# Substitutions at an antibody interface with a terminase small subunit

The target was a terminase small subunit, a protein that helps package viral DNA; the sequence used may be one domain of it. The binder was an antibody Fv, one heavy-chain and one light-chain variable domain. All structures and outcomes below were computed, not measured: they are what a structure prediction model expects, and real binding may differ.

Target sequence: MKNKAKIKKYLLNKIDSSNPVQVEKVDRYLNLLTIFYELDKEIESKGLMVETVNASQIFLKPNPAITEKNKVNTSLLAIEKSLGLNKIDEEPVTRRDLL

Starting antibody: VH: QVQLQESGPGLVAPSQSLSITCTVSGFSLTTYGVNWVRQPPGKGLEWLGMIYSEGEKEYNSALKSRLSISKDNSKSQVFLKMNSLHTDDTARYYCAREYTGTFGYWGQGTTVTVSS VL: DIVLTQSPASLSASVGETVTITCRASGNINNNVAWYQQKQGKSPQLLVYYASRLADGVPSRFSGSGSGTQYSLKINSLQPDDFGSYYCQHGGDILTFGGGTKLEIK

Modelled complex:
């Protein structure tokens, strides 16, 4: 995964990095993000539909990595919420950025 | 035994280029980023730029047009190049190991004098 | 870019005194502050990271505190070995140092 160290630094800047539970959540987020990209590579390599052989017949089924990628994405979004990242984006601007 | 050691030219003429090598041991450049910091004689610390473990770079905005940072992971070396030197680029140049914005380990530094 | 304003620029204190050095940021830096000590002729050494955590081997008479835009380094019971310069540092996307504080021990 590209930019892992840069993403980690960004996330630690956005949270209370003196709180070890928050830091551990950042580490788990990055691990899941790595898995997300590995599933993405699987889909790129084998395609959205994969061949399955059953009784001398070839069938096309959705790549199982698509479903797992969606599950990982759901977990990524849950961690982002738990870290309060959306609250930082939604915090009312105090109008100092207009000065 | 984490160690960083800078090696540079000592004396350089104005308008020329500076090249400094940071050789590291006791850790992998694929795990930690390395930052460059300089200190003019009798003055404070000035961050120059960095290279992340994945190879991404950031530079001091005032110096960006003159700076280039690169590395060779297999040789455990990080390189700093600065073009168009001025006499006020005279300083001690440090490399430091970064973890998430904090510098736990520093080299001893190398002095570069820019003079005719 | 975040600007760090460090004060005082210099100070003199006696062994055994307590001193406080401050670092003000031009914007909220979310405790992402480190403090370094630099003794004459030596490389900087990390004292405090994440505003309040002591680096390994740093004596407990050093402490960091603060939040938002205001941060401090406190040195209790000054020792002769504490002479030198002190720098605050923000570890954002662009890294910045404070201007430094020169501490002279009498």
């Amino acid at each position: 995964m590209k930019n892992k160290a840069k993403i980690k630094k960004y996330l630690l800047n956005k949270i209370d990095s003196s709180n070890p539970v928050q830091v551990e959540k950042v580490d788990r987020y990055l691990n899941l993000l790595t898995i997300f990209y590995e599933l993405d590579k699987e889909i790129e390599s084998k395609g959205l539909m994969v061949e399955t052989v059953n009784a001398s017949q070839i069938f096309l089924k959705p790549n199982p990595a698509i479903t797992e990628k969606n599950k990982v994405n759901t977990s990524l979004l849950a961690i982002e919420k738990s870290l309060g990242l959306n609250k930082i984006d939604e915090e009312p601007v105090t109008r100092r950025d207009l000065l | 035994q984490v160690q960083l050691q800078e090696s540079g030219p000592g004396l350089v003429a104005p308008s020329q280029s500076l090249s400094i090598t940071c050789t590291v041991s006791g850790f992998s450049l694929t795990t930690y980023g390395v930052n460059w910091v300089r200190q003019p004689p009798g003055k404070g610390l000035e961050w120059l730029g960095m290279i992340y473990s994945e190879g991404e770079k950031e530079y001091n905005s005032a110096l960006k047009s003159r700076l280039s940072i690169s590395k060779d992971n297999s040789k455990s070396q990080v390189f700093l190049k600065m073009n168009s030197l001025h006499t006020d680029d005279t300083a001690r140049y440090y490399c430091a190991r970064e973890y998430t914005g904090t510098f736990g380990y520093w080299g001893q530094g190398t002095t570069v004098t820019v003079s005719s | 870019d975040i600007v760090l304003t460090q004060s005082p620029a210099s100070l003199s204190a006696s062994v055994g005194e307590t001193v406080t050095i401050t670092c003000r940021a031009s914007g909220n830096i979310n405790n992402n502050v480190a403090w370094y000590q630099q003794k004459q002729g030596k490389s900087p050494q990390l004292l405090v990271y994440y505003a309040s955590r002591l680096a390994d081997g740093v004596p407990s008479r050093f402490s960091g505190s603060g939040s938002g835009t205001q941060y401090s380094l406190k040195i209790n019971s000054l020792q002769p070995d504490d002479f030198g310069s002190y720098y605050c540092q923000h570890g954002g996307d662009i890294l910045t140092f404070g201007g430094g504080t020169k501490l002279e021990i009498k």

Residues are numbered sequentially along each chain. The site lay near the target's N-terminus, where helical residues Lys4 to Lys14 present many lysines alongside Ala5, Tyr10 and Leu12. A loop (Ile15 to Ser18), then Pro20 and Val23, completed it. In the starting model, the heavy chain mainly faced the lysines and the light chain reached Asn13 and Ser17. Each mutant was compared with the working design, the best found up to that point.

## Heavy-chain Tyr52 and light-chain Tyr50

The mutant combining heavy-chain tyrosine 52 to serine with light-chain tyrosine 50 to phenylalanine was predicted to impair binding, so the starting antibody remained the working design. Heavy-chain Tyr52, in CDR-H2, had touched target Ala5, Lys6 and Lys9 and hydrogen-bonded to Lys9; light-chain Tyr50, in CDR-L2, had rested on Ser17. The new contacts could not be modelled reliably. Serine's loss of the aromatic ring may have contributed.

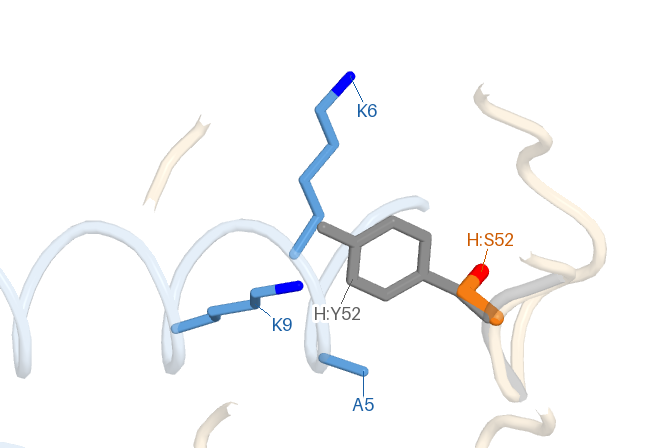
Heavy-chain tyrosine 52 to serine, laid onto the earlier design's pose: old side chain gray, new one orange, target Ala5, Lys6 and Lys9 blue. Throughout, dashed lines are the polar contacts of just the one model drawn; some don't hold up in repeat predictions, and the text doesn't count them.

## Heavy-chain Gly101 and light-chain Gly92

Heavy-chain glycine 101 to serine, with light-chain glycine 92 to arginine, was computed to be unfavorable, and the working design stood. Gly101, in CDR-H3, had made only slight contact with Lys9, while the backbone of Gly92, in CDR-L3, had hydrogen-bonded to that lysine. The mutant's contacts were too uncertain to interpret, but placing arginine near a lysine probably invited charge repulsion.

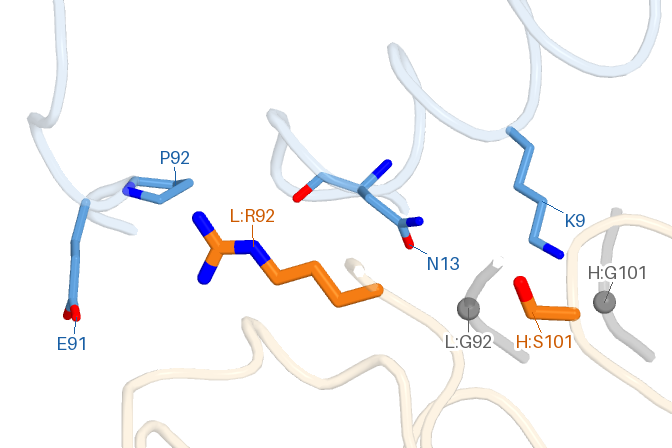
Light-chain glycine 92 to arginine and heavy-chain glycine 101 to serine, with target Lys9, Asn13, Glu91 and Pro92.

## Heavy-chain Tyr99 and Thr100

Heavy-chain tyrosine 99 to lysine, together with threonine 100 to aspartate, was predicted to be advantageous and became the working design. Both residues sit in CDR-H3. Tyr99 gave up a hydrogen bond to Lys8, and its lysine replacement made no lasting contact. Asp100 kept threonine's contacts with Lys8 and Leu12 and added a salt bridge to Lys8, a plausible source of the gain, though the pair was not separated.

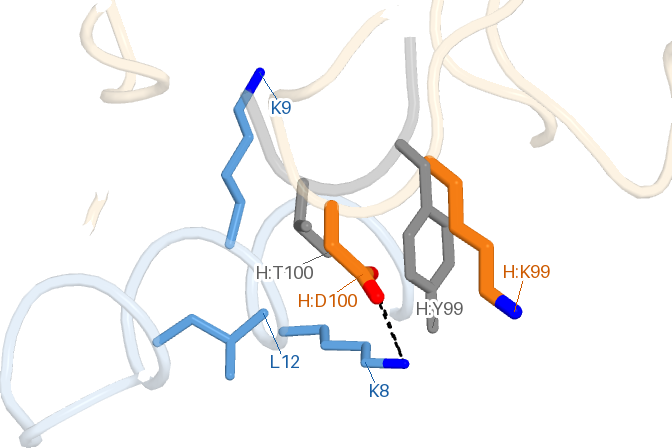
Heavy-chain threonine 100 to aspartate and tyrosine 99 to lysine, with target Lys8, Lys9 and Leu12.

## Light-chain Ser52 and Asp93

Light-chain serine 52 to isoleucine, with aspartate 93 to leucine, was expected to enhance affinity, and this mutant was carried forward. In CDR-L2, Ile52 settled against Ser18, which serine had only grazed. In CDR-L3, Leu93 replaced a marginal contact with Lys9 by broader contact with Lys6, Lys9 and Tyr10. The added nonpolar surface may have helped.

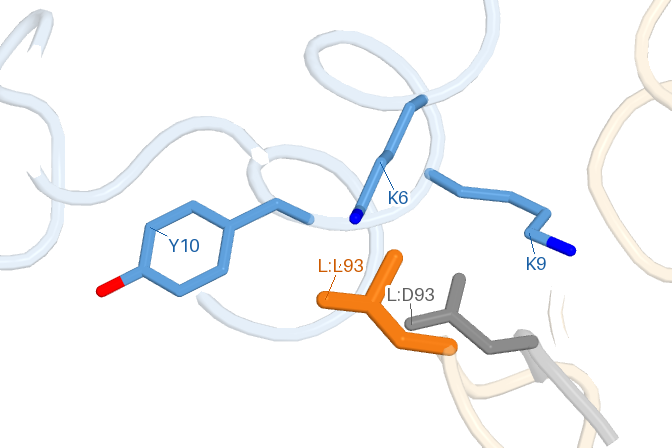
Light-chain aspartate 93 to leucine, with target Lys6, Lys9 and Tyr10.

## Heavy-chain Tyr52 and light-chain Leu93

The mutant with heavy-chain tyrosine 52 to tryptophan and light-chain leucine 93 to tryptophan was less likely to bind, by the model, and was set aside. Trp52 still touched Ala5, Lys6 and Lys9 but lost the hydrogen bond to Lys9. Trp93 kept Lys6, exchanged Lys9 and Tyr10 for Leu98, and so lay differently from leucine. Heavy-chain Glu58 also lost its salt bridge to Lys6. Tryptophan's bulk may have disturbed the fit.

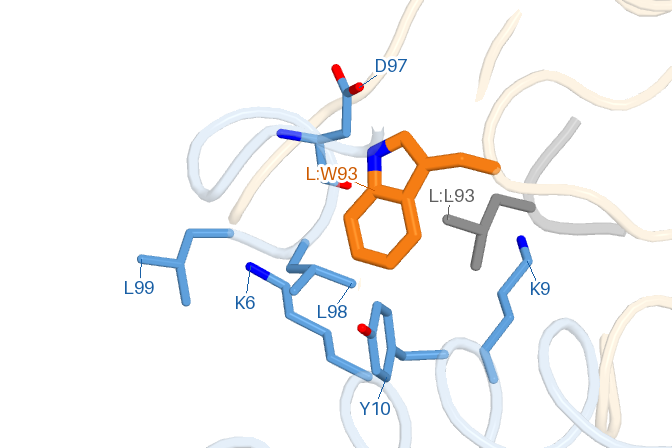
Light-chain leucine 93 to tryptophan, with target Lys6, Lys9, Tyr10, Asp97, Leu98 and Leu99.

## Heavy-chain Met50 and Tyr52

Heavy-chain methionine 50 to arginine, with tyrosine 52 to phenylalanine, was predicted to be damaging; the working design was unchanged. Both positions are in CDR-H2. Arg50 made no more than methionine's slight contact with Lys9. Phe52 touched Ala5 and Lys6 but lost Lys9 and the hydrogen bond to it, and heavy-chain Glu98 lost its salt bridge to Lys9. An extra positive charge beside lysine was probably unhelpful.

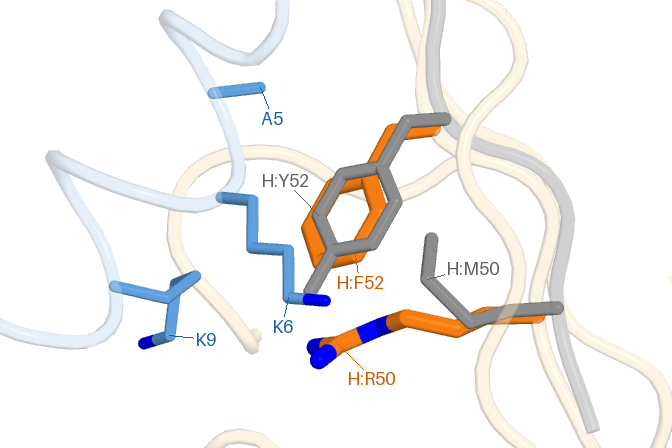
Heavy-chain tyrosine 52 to phenylalanine and methionine 50 to arginine, with target Ala5, Lys6 and Lys9.

## Light-chain Ile52 and Arg53

Light-chain isoleucine 52 to proline, with arginine 53 to threonine, was predicted to be tolerated, leaving binding about the same; the mutant was not carried forward. Pro52 retained the contact with Ser18. Thr53, also in CDR-L2, lost only arginine's faint contacts with Ser18 and Pro20, which suggests that little depended on them.

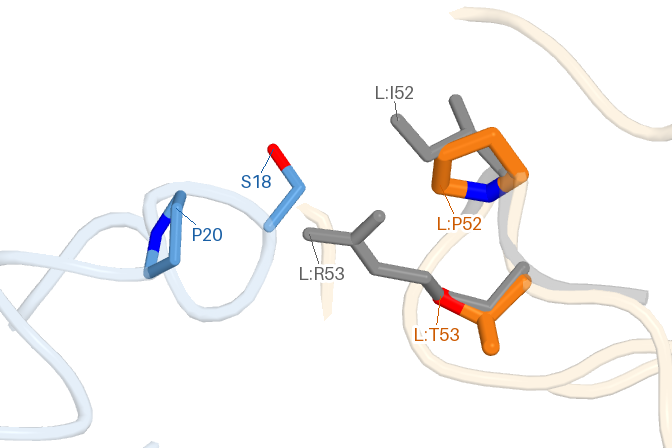
Light-chain isoleucine 52 to proline and arginine 53 to threonine, with target Ser18 and Pro20.

## Heavy-chain Glu54 and Glu58

Heavy-chain glutamate 54 to serine, with glutamate 58 to valine, was predicted to impair binding severely, and the working design was retained. In CDR-H2, Glu54 had hydrogen-bonded to the backbone of Ala5, and Glu58 had formed a salt bridge with Lys6. No dependable new contacts were modelled. Removing two negative charges from a lysine-rich site is a likely reason.

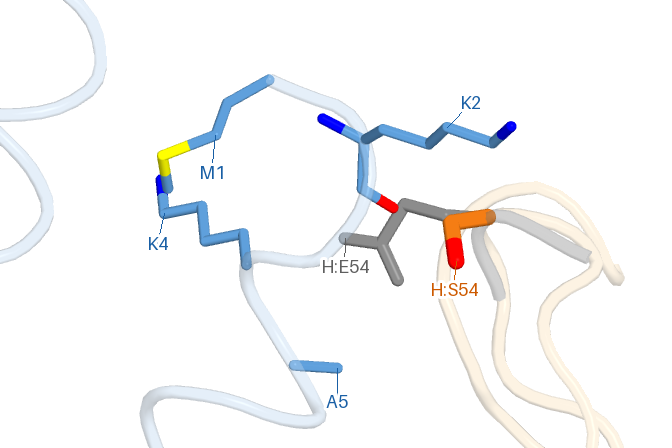
Heavy-chain glutamate 54 to serine, laid onto the earlier design's pose, with target Met1, Lys2, Lys4 and Ala5.

## Heavy-chain Glu54 and Gly101

Heavy-chain glutamate 54 to leucine, with glycine 101 to glutamine, was expected to reduce affinity and was not adopted. Leu54 moved onto Met1 and lost the hydrogen bond to the backbone of Ala5. Gln101 gained contact with Lys9 and Leu12, but neighboring Asp100 lost its packing against Lys8 and Leu12. The new contacts apparently did not compensate for those lost.

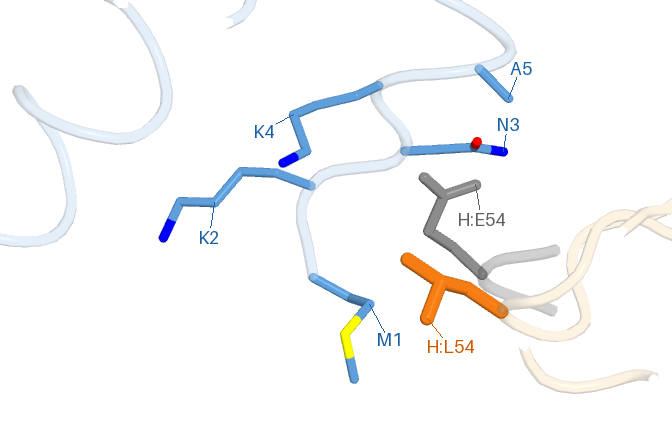
Heavy-chain glutamate 54 to leucine, with target Met1, Lys2, Asn3, Lys4 and Ala5.

## Heavy-chain Ser53 and light-chain Asn32

Heavy-chain serine 53 to proline, with light-chain asparagine 32 to valine, was computed to be favorable and became the working design. In CDR-H2, Pro53 made fuller contact with Ala5 than serine had. In CDR-L1, Val32 rested on Asn13 but lost asparagine's hydrogen bonds to Asn13 and Ser17. The contacts thus gave a mixed account, and the benefit cannot be assigned to either substitution.

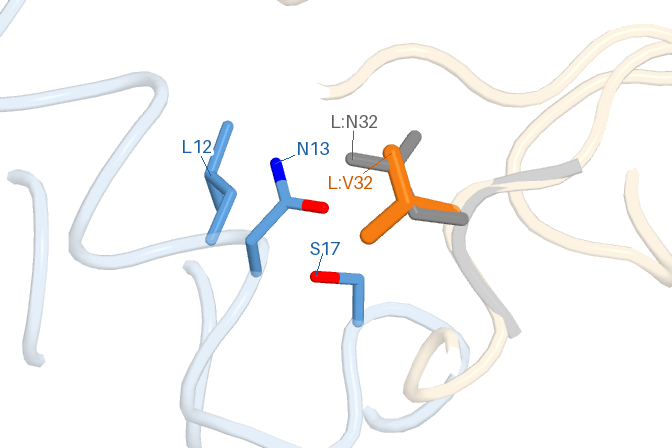
Light-chain asparagine 32 to valine, with target Leu12, Asn13 and Ser17.

## Heavy-chain Glu54 and Glu58, second pair

Heavy-chain glutamate 54 to aspartate, with glutamate 58 to proline, was predicted to be damaging, so the working design stayed. Asp54 hydrogen-bonded to the backbone of Asn3 instead of Ala5, while Pro58 lost the salt bridge to Lys6 and made no lasting contact. Aspartate keeps the charge but is shorter, which may explain the shift; proline has no charge to offer.

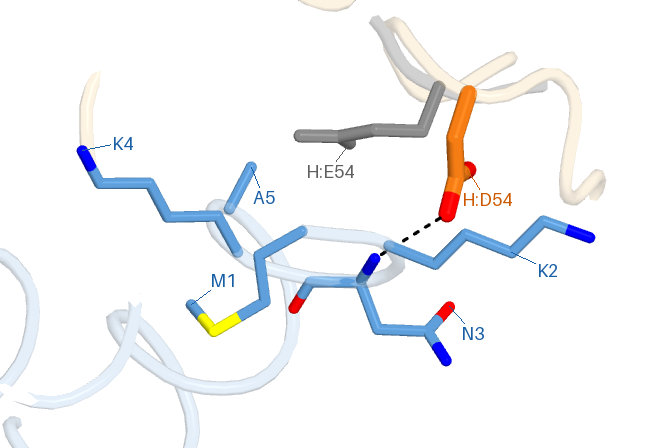
Heavy-chain glutamate 54 to aspartate, with target Met1, Lys2, Asn3, Lys4 and Ala5.

## Heavy-chain Thr102 and light-chain Val33

Heavy-chain threonine 102 to arginine, with light-chain valine 33 to leucine, was predicted to improve binding, and the mutant was carried forward. Neither position, in CDR-H3 and CDR-L1 respectively, had steady target contact before or after. The contacts therefore do not explain the gain.

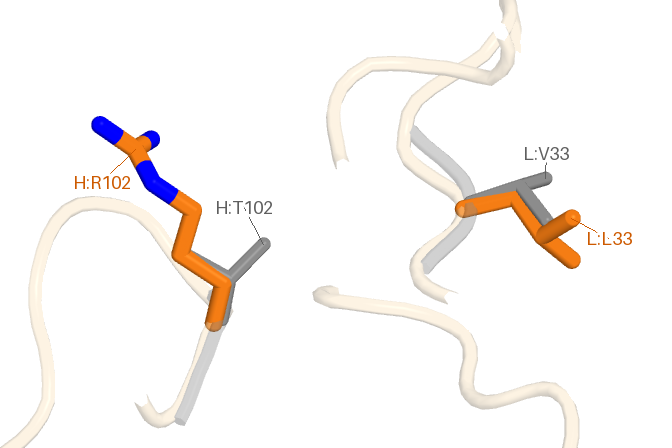
Heavy-chain threonine 102 to arginine and light-chain valine 33 to leucine, with no target residue close enough to be drawn.

## Heavy-chain Tyr52 and Asp100

Heavy-chain tyrosine 52 to phenylalanine, with aspartate 100 to glycine, was predicted to be strongly damaging and was rejected. Phe52 still touched Ala5, Lys6 and Lys9 but lacked the hydrogen bond to Lys9. Gly100 lost the salt bridge to Lys8 and nearly all contact with Leu12. Losing both polar interactions probably weakened the modelled interface.

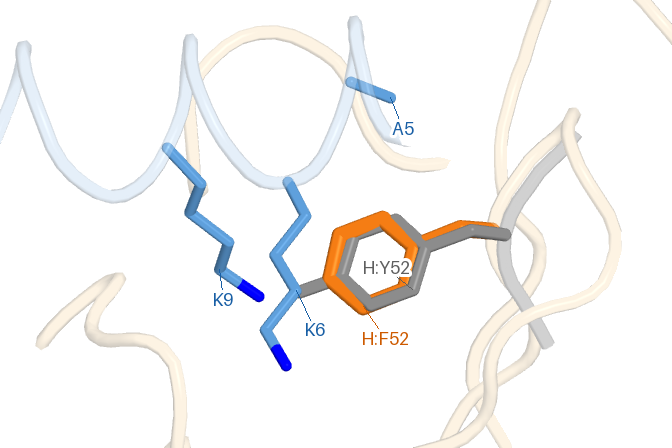
Heavy-chain tyrosine 52 to phenylalanine, with target Ala5, Lys6 and Lys9.

## Heavy-chain Tyr52 and light-chain Leu93, second pair

Heavy-chain tyrosine 52 to glutamate, with light-chain leucine 93 to phenylalanine, was far less likely to bind, by the model, and the working design held. Glu52 touched only Ala5, losing Lys6 and Lys9 despite its favorable charge. Phe93 kept leucine's contacts with Lys6, Lys9 and Tyr10. The lost tyrosine contacts are the more visible explanation, though not an isolated one.

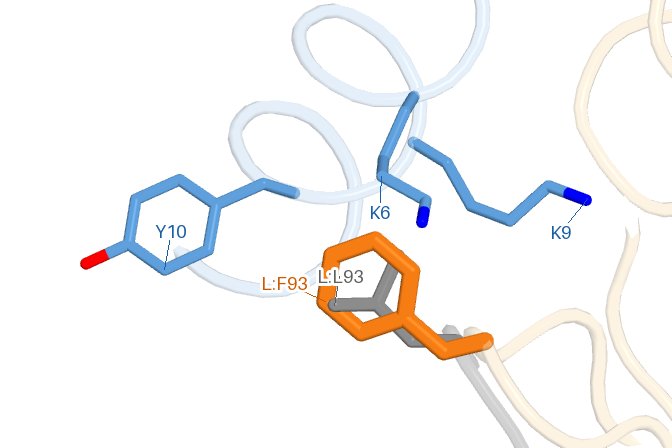
Light-chain leucine 93 to phenylalanine, with target Lys6, Lys9 and Tyr10.

## Heavy-chain Glu98 and light-chain Arg53

Heavy-chain glutamate 98 to glutamine, with light-chain arginine 53 to asparagine, was expected to reduce affinity, and the working design was kept. In CDR-H3, Gln98 retained a hydrogen bond to Lys9 but not glutamate's salt bridge. Asn53 lost arginine's faint contacts with Ser18 and Pro20. The missing negative charge is a likely contributor.

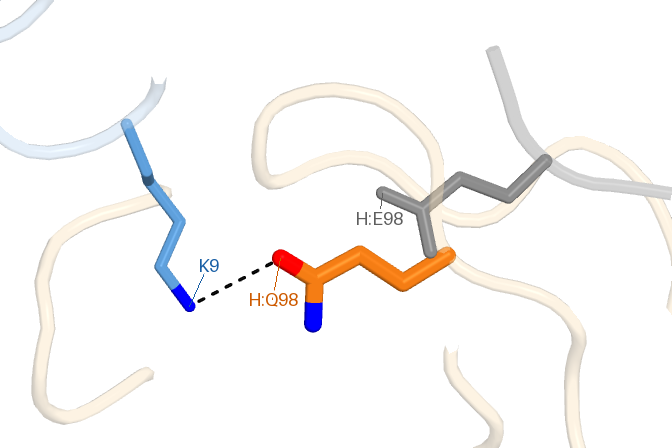
Heavy-chain glutamate 98 to glutamine, with target Lys9.

## Final design

The best design overall was the mutant carrying heavy-chain Arg102 and light-chain Leu33 along with all substitutions adopted earlier. It was predicted to bind far better than the starting antibody, with moderate confidence in the modelled interface.

Final antibody: VH: QVQLQESGPGLVAPSQSLSITCTVSGFSLTTYGVNWVRQPPGKGLEWLGMIYPEGEKEYNSALKSRLSISKDNSKSQVFLKMNSLHTDDTARYYCAREKDGRFGYWGQGTTVTVSS VL: DIVLTQSPASLSASVGETVTITCRASGNINNVLAWYQQKQGKSPQLLVYYAIRLADGVPSRFSGSGSGTQYSLKINSLQPDDFGSYYCQHGGLILTFGGGTKLEIK

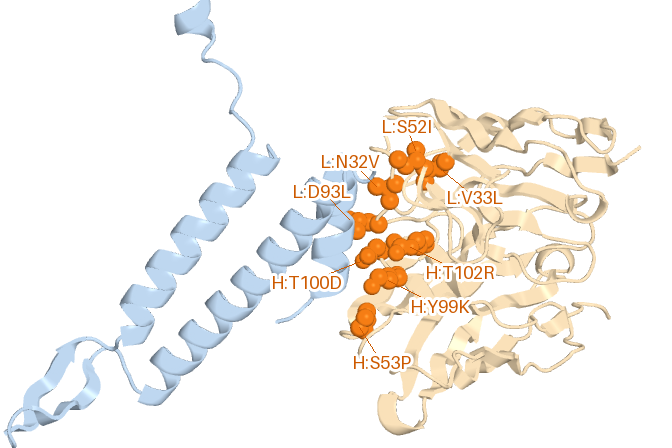
The whole final complex, with the target pale blue, the binder pale orange, and side chains that differ from the start shown as orange spheres.

## What this target wants from a binder

The predictions favor negative charge facing the target's lysines. On the heavy chain, that means glutamate at 54, 58 and 98 and aspartate at 100. Length seems to matter at 54, where even aspartate appeared in an unfavorable pair. Charge alone was not enough: at heavy-chain 52, tyrosine was favored, and serine, tryptophan, phenylalanine and glutamate all appeared in losing pairs.

On the light chain, the predictions favor a medium-sized nonpolar residue at 93, where leucine met Lys6, Lys9 and Tyr10; tryptophan and phenylalanine fared worse, but always alongside a change at heavy-chain Tyr52. Isoleucine or proline suited position 52, against Ser18. Proline at heavy-chain 53 and valine at light-chain 32 were favorable only as a pair.

Added positive charge near Lys9, as at heavy-chain 50 or light-chain 92, is best avoided, as is loss of the acidic residues. Because substitutions were tested in pairs, these lessons remain provisional, and the gain from heavy-chain 102 and light-chain 33 remains unexplained.